# Reading a nanobody interface on a SpoVT-AbrB domain protein

The target is a SpoVT-AbrB domain-containing protein from Fictibacillus: MIVECDKYYMPRKNRVLLLPIQWREEFNISENDLLSVHKENNRIIITKKKNTTGFSPKFIKINKKGVITIPKAIDDELECCLHQLYINQDENSFLVVPVTTEKSS

The binder starts as this nanobody: QVQLVESGGGMVQPGGSLRLSCAASGFNFSYSSMSWVRRAPGKGPEWVSTIFTAEGLSSYADSVKGRFTISRDNAKNTLYLQMNSLKPEDTALYYCARTRVRGMIRYYDHWGQGTQVTVSS

Predicted complex (target, then binder):
Amino acid sequence: MIVECDKYYMPRKNRVLLLPIQWREEFNISENDLLSVHKENNRIIITKKKNTTGFSPKFIKINKKGVITIPKAIDDELECCLHQLYINQDENSFLVVPVTTEKSS
Amino acid sequence: QVQLVESGGGMVQPGGSLRLSCAASGFNFSYSSMSWVRRAPGKGPEWVSTIFTAEGLSSYADSVKGRFTISRDNAKNTLYLQMNSLKPEDTALYYCARTRVRGMIRYYDHWGQGTQVTVSS
Repeated sequence: MIVECDKYYMPRKNRVLLLPIQWREEFNISENDLLSVHKENNRIIITKKKNTTGFSPKFIKINKKGVITIPKAIDDELECCLHQLYINQDENSFLVVPVTTEKSS
Repeated sequence: QVQLVESGGGMVQPGGSLRLSCAASGFNFSYSSMSWVRRAPGKGPEWVSTIFTAEGLSSYADSVKGRFTISRDNAKNTLYLQMNSLKPEDTALYYCARTRVRGMIRYYDHWGQGTQVTVSS
């Protein structure tokens, strides 16, 4: 199931993202755990799983507050618009996805 | 003012299909998550499906997964529900709802009038 969160991320700022504690507990993510981060199309996928076939993931640590830093190489590739955090419960992953920006239509 | 107007309901036999539409106005449709919620006779509301603002992201109740498909056309400000393999238990008044989230809680701040779907032989 996909779950929407009221957490947001703006590219080319401080590259900081808080992962909600309820989902960190659900996914067994603790301080200093190594998380894989990769971009798939317009989405950033963040997971504790290591097997991301066909992708070139970066690896990051999560701090005691549940904060991660998005790698600059990934952040630089994002559209310059607001992004929102989602949960993919079936994959035990976090998704960072552009809020649809239906350009001036 | 926010308006949501559902259409496309009707009577079908079990195994049949229907496509519901919801015309939206009075708000920025493309920035809103949208849901279908149904109310069967004598029952409380039951969440059916949500489509998010993020492209390709949607969620379904287990009872409809694999049979129903939610979609949206942001250029037409229209929400859709394609219902296939309909069962008698799908008989309900179907509502289009503008969906909000606060923290981890989903809630609906506007509803349409509903469109009736009746599945019987």

The site spans target strands carrying Ile2, Glu4, Arg43, Tyr86 and Val97, a helix carrying Trp23, and loops around Asp6 and Glu102. All three of the nanobody's binding loops, CDR1, CDR2 and CDR3, reach it. Residues are numbered sequentially along each chain, without an antibody numbering scheme.

The structures and binding effects here are computed predictions, so experiments might tell a different story. Each candidate is compared with the parent sequence, the best design up to that point, and every mutation is in the binder.

## CDR2 on the strands, CDR1 on the loop

Q: What does Ala54→Val do in CDR2?

A: It is predicted to be strongly deleterious. Ala54 rests against target Tyr86 and Val97, whereas the valine candidate cannot be placed reliably on the target. A branched side chain may need more room than this spot offers.

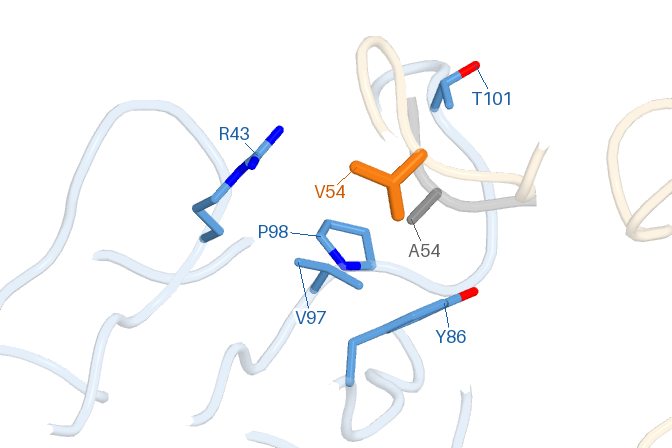
Ala54→Val, with the old side chain in gray, the new one in orange and target residues, including Tyr86 and Val97, in blue. The close-ups each come from a single predicted structure, whose polar contacts are dashed; the discussion ignores those that don't recur across predictions.

Q: How does Phe52→Trp fare in the same loop?

A: It scores far below the parent sequence. Phe52 lies against target Ile2, Glu4 and Tyr86. With tryptophan the binding mode becomes uncertain, perhaps because the double ring fits poorly among them.

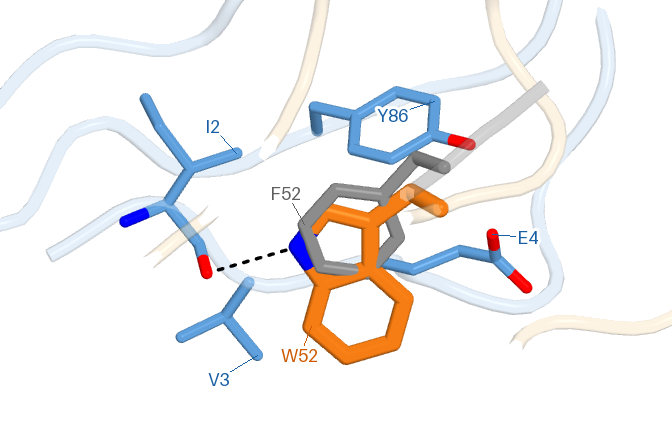
Phe52→Trp beside target Ile2, Glu4 and Tyr86.

Q: What about Ser30→Tyr in CDR1?

A: The predicted effect is negative. Ser30 touches target Glu102, but the tyrosine candidate has no dependable placement, so the contacts leave the cause open.

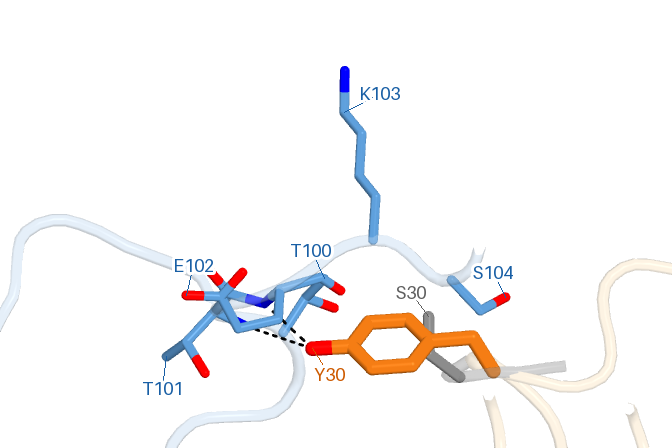
Ser30→Tyr near target Thr100, Thr101 and Glu102.

Q: Back in CDR2, what comes of Phe52→Tyr?

A: It is predicted to destabilize the complex severely. Tyrosine adds only a hydroxyl to the ring that meets target Ile2, Glu4 and Tyr86, yet no convincing complex emerges. That polar tip may be crowded, or buried without a partner.

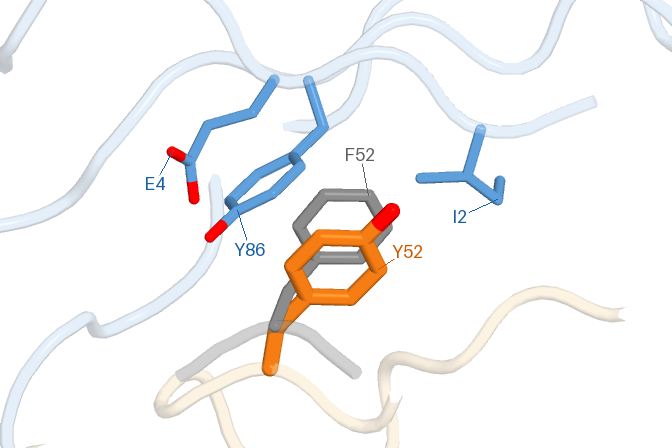
Phe52→Tyr with target Ile2, Glu4 and Tyr86.

## CDR3 and CDR2 around target Glu4 and Arg43

Q: What is the effect of Val101→Arg in CDR3?

A: The mutation is predicted to be very harmful. Val101 sits against target Glu4, and although arginine could in principle pair with that acid, its position is unresolved. Complementary charge probably cannot make up for the change in shape.

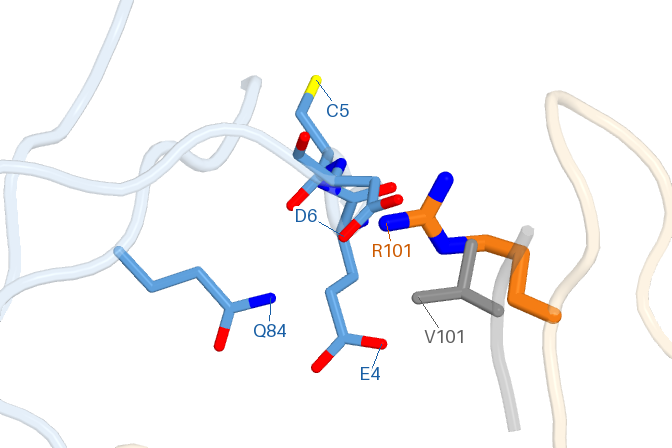
Val101→Arg near target Glu4, Cys5 and Asp6.

Q: How does Leu57→Trp in CDR2 compare?

A: It scores below the parent sequence. Leu57 nestles against target Ile2, Arg43 and Tyr86, while the tryptophan candidate has no trustworthy arrangement. A rigid ring may follow this surface less well than leucine.

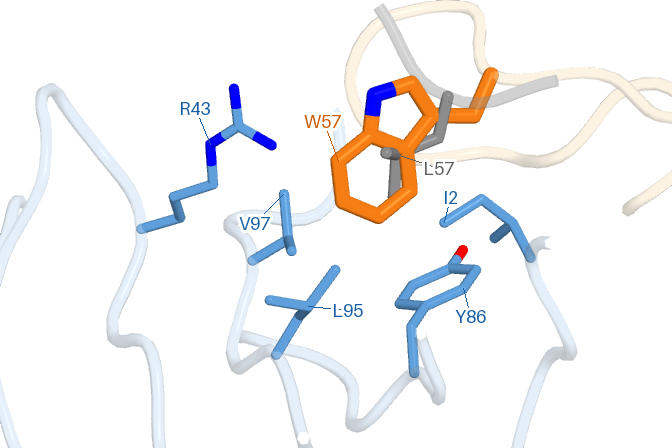
Leu57→Trp among target Ile2, Arg43 and Tyr86.

Q: What happens with Phe52→Ile?

A: The predicted effect is strongly negative, and the binder's placement becomes unreliable. Isoleucine is still hydrophobic, which suggests that target Ile2, Glu4 and Tyr86 favor the flat shape of phenylalanine as well as its nonpolar character.

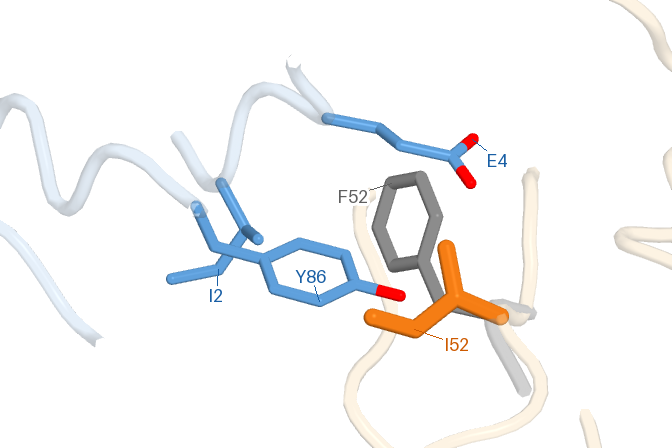
Phe52→Ile, overlaid on the parent sequence's pose, with target Ile2, Glu4 and Tyr86.

Q: Where does Val101→Tyr land?

A: It is predicted to be deleterious, though less so than arginine. Valine's contact with target Glu4 gives way to an uncertain binding mode, consistent with a preference for a compact, nonpolar residue.

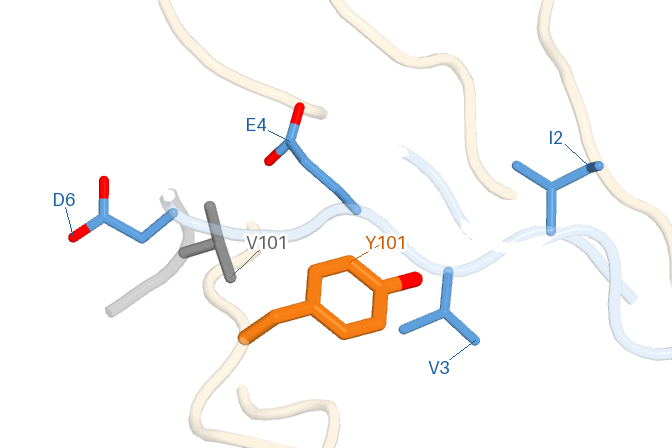
Val101→Tyr near target Ile2, Glu4 and Asp6.

Q: What does Glu55→Tyr change in CDR2?

A: This candidate scores below the parent sequence. Either residue hydrogen-bonds to target Arg43 through its backbone. Elsewhere, binder Thr53 gains a hydrogen bond to target Tyr86, and binder Ser30 loses touch with target Glu102. These shifts do not clearly explain the drop, though removing a negative charge near the arginine may matter.

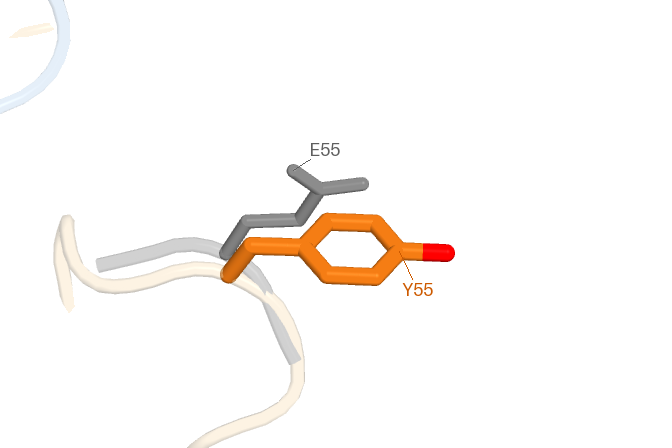
Glu55→Tyr, with no target residue close enough to be drawn.

## The flanks: target Trp23 and Glu102

Q: What follows from Met104→Tyr in CDR3?

A: It is predicted to be beneficial, and this candidate becomes the parent sequence. Methionine touches target Trp23, while tyrosine reaches both Trp23 and Gln22. Binder Val101 extends its contact to target Cys5 and Asp6, and binder Gly103 gains a backbone-to-backbone hydrogen bond with that aspartate, although binder Ser30 leaves target Glu102. The broad ring plausibly covers the helix better and settles the rest of CDR3.

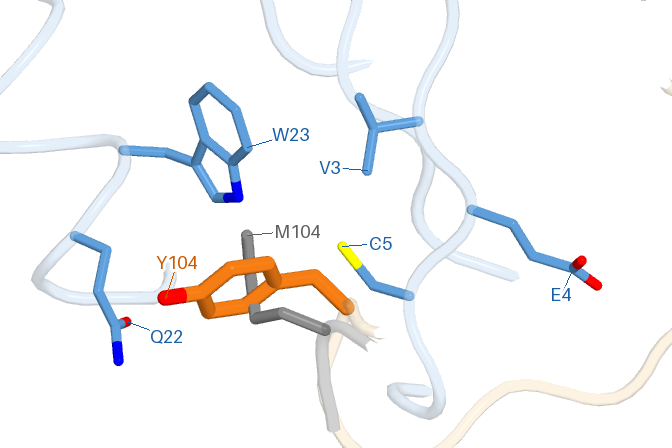
Met104→Tyr beside target Gln22 and Trp23.

Q: And Ser32→Tyr in CDR1?

A: The predicted effect is positive, so Tyr32 joins Tyr104 in the parent sequence. Serine makes no consistent target contact, but tyrosine leans on target Glu102 and hydrogen-bonds to it. Binder Tyr31 also adds contact with target Thr100 and Glu102. The longer side chain seems to carry a hydroxyl across a gap that serine cannot span.

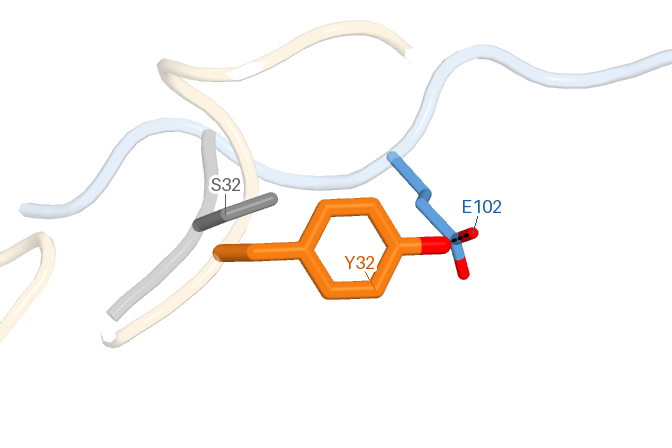
Ser32→Tyr with target Glu102.

## The central face, from target Glu4 to Val97

Q: How does Val101→Thr play out in CDR3?

A: It is predicted to destabilize the complex greatly. Valine contacts target Glu4, Cys5 and Asp6, whereas threonine keeps only Glu4, adding a hydrogen bond to it. Binder Gly103 loses a backbone hydrogen bond to target Asp6, and binder Tyr104 parts from target Trp23. Since threonine is about the size of valine, its polarity is the likely disturbance.

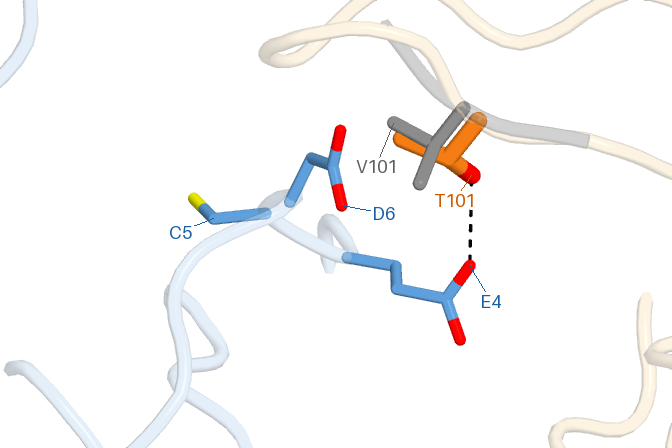
Val101→Thr beside target Glu4, Cys5 and Asp6.

Q: What does Phe52→Thr do in CDR2?

A: It scores far below the parent sequence, with no reliable bound arrangement. A small polar side chain presumably cannot replace the ring's coverage of target Ile2, Glu4 and Tyr86.

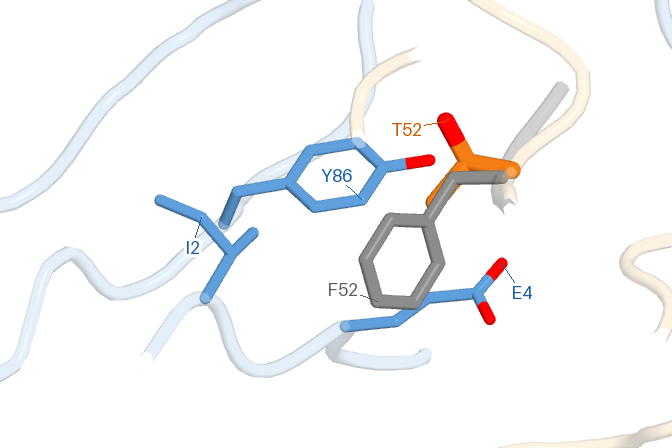
Phe52→Thr, overlaid on the parent sequence's pose, with target Ile2, Glu4 and Tyr86.

Q: What about Gly56→Val, further along CDR2?

A: The mutation is predicted to be highly deleterious. Both residues only graze target Arg43, and the losses appear in CDR1: binder Tyr31 gives up contact with target Thr100 and Glu102, and binder Tyr32 loses its hydrogen bond to that glutamate. Glycine may allow a backbone turn that valine strains, shifting how the nanobody sits.

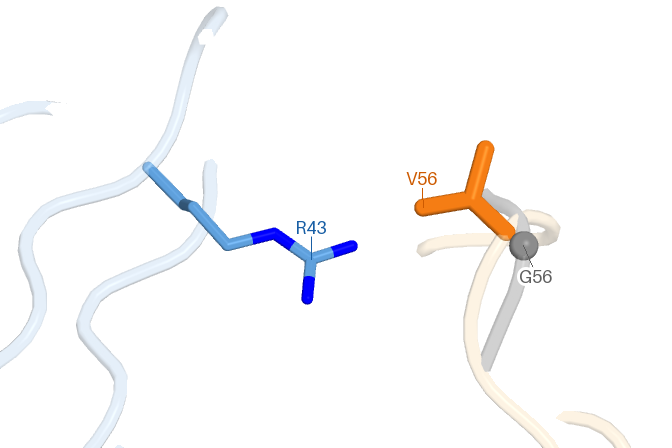
Gly56→Val near target Arg43.

Q: How does Ala54→Met fare?

A: Its predicted effect is strongly negative. Alanine's fit against target Tyr86 and Val97 gives way to an ill-defined complex. Flexible methionine fares as poorly as branched valine, which points to size as the problem.

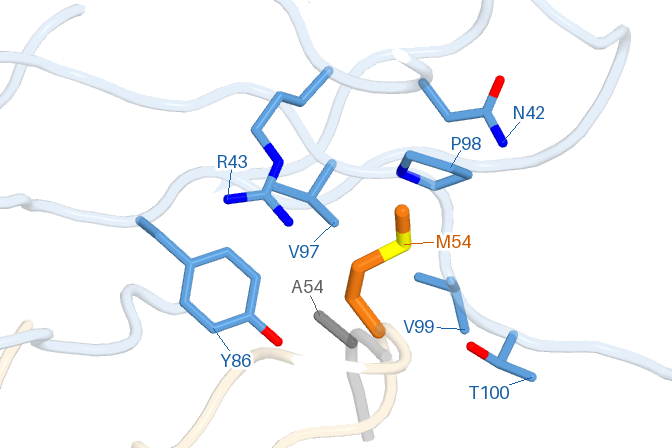
Ala54→Met near target Arg43, Tyr86 and Val97.

Q: What comes of Thr53→Lys in CDR2?

A: It is predicted to be helpful and is carried forward. Threonine only brushes target Gln84, Tyr86, Val99 and Thr100. Lysine forms a salt bridge with target Glu4, hydrogen-bonds to Gln84 and lies against Thr101. Binder Gly56 gains a backbone hydrogen bond to target Arg43, while binder Gly103 loses one to target Asp6 but keeps their backbone-to-backbone link. Lysine's length and charge probably let it engage polar groups beyond threonine's reach.

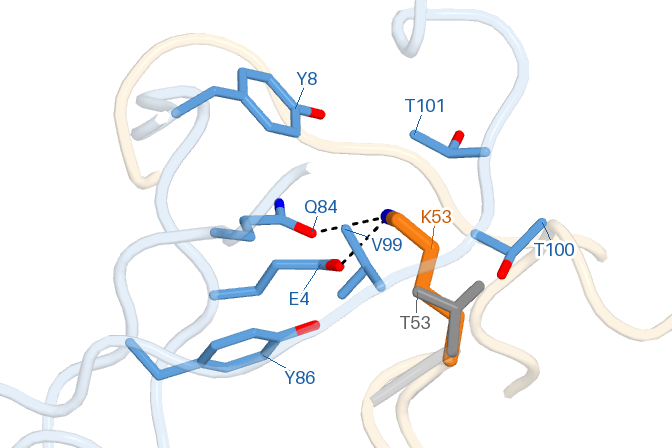
Thr53→Lys among target Glu4, Gln84 and Thr101.

## The whole interface

The best design of the series carries Ser32→Tyr + Thr53→Lys + Met104→Tyr. It scores far above the starting nanobody, and its interface is predicted with confidence.

Its sequence is: QVQLVESGGGMVQPGGSLRLSCAASGFNFSYYSMSWVRRAPGKGPEWVSTIFKAEGLSSYADSVKGRFTISRDNAKNTLYLQMNSLKPEDTALYYCARTRVRGYIRYYDHWGQGTQVTVSS

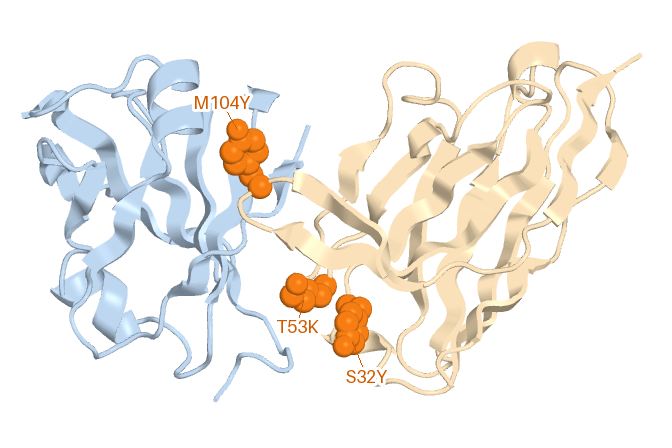
The final complex, with the target in pale blue, the binder in pale orange and the side chains that differ from the start as orange spheres.

At the center of this site, the predictions favor closely fitted nonpolar side chains on the binder. Phe52 covers target Ile2, Glu4 and Tyr86, and none of tryptophan, tyrosine, isoleucine or threonine stands in for it. Small Ala54 suits target Tyr86 and Val97, Leu57 is preferred to a bulkier ring, and Val101 suits the target stretch from Glu4 to Asp6.

Around that core, they favor side chains long enough to reach a partner: a positive Lys53 for target Glu4 and Gln84, a hydrogen-bonding Tyr32 for target Glu102, and an aromatic Tyr104 for target Gln22 and Trp23. Binder Glu55 and Gly56, whose backbones engage target Arg43, are favored over the replacements tried. Binder Tyr31, Ser33, Trp47 and Ser59 also make contact, but their preferences are untested.

The predictions argue against added bulk at binder positions 30, 54, 56 and 57, a reshaped ring at 52, and a larger or more polar residue at 101. They also caution against judging a mutation by a new hydrogen bond alone, since it can come with lost contacts elsewhere in the interface.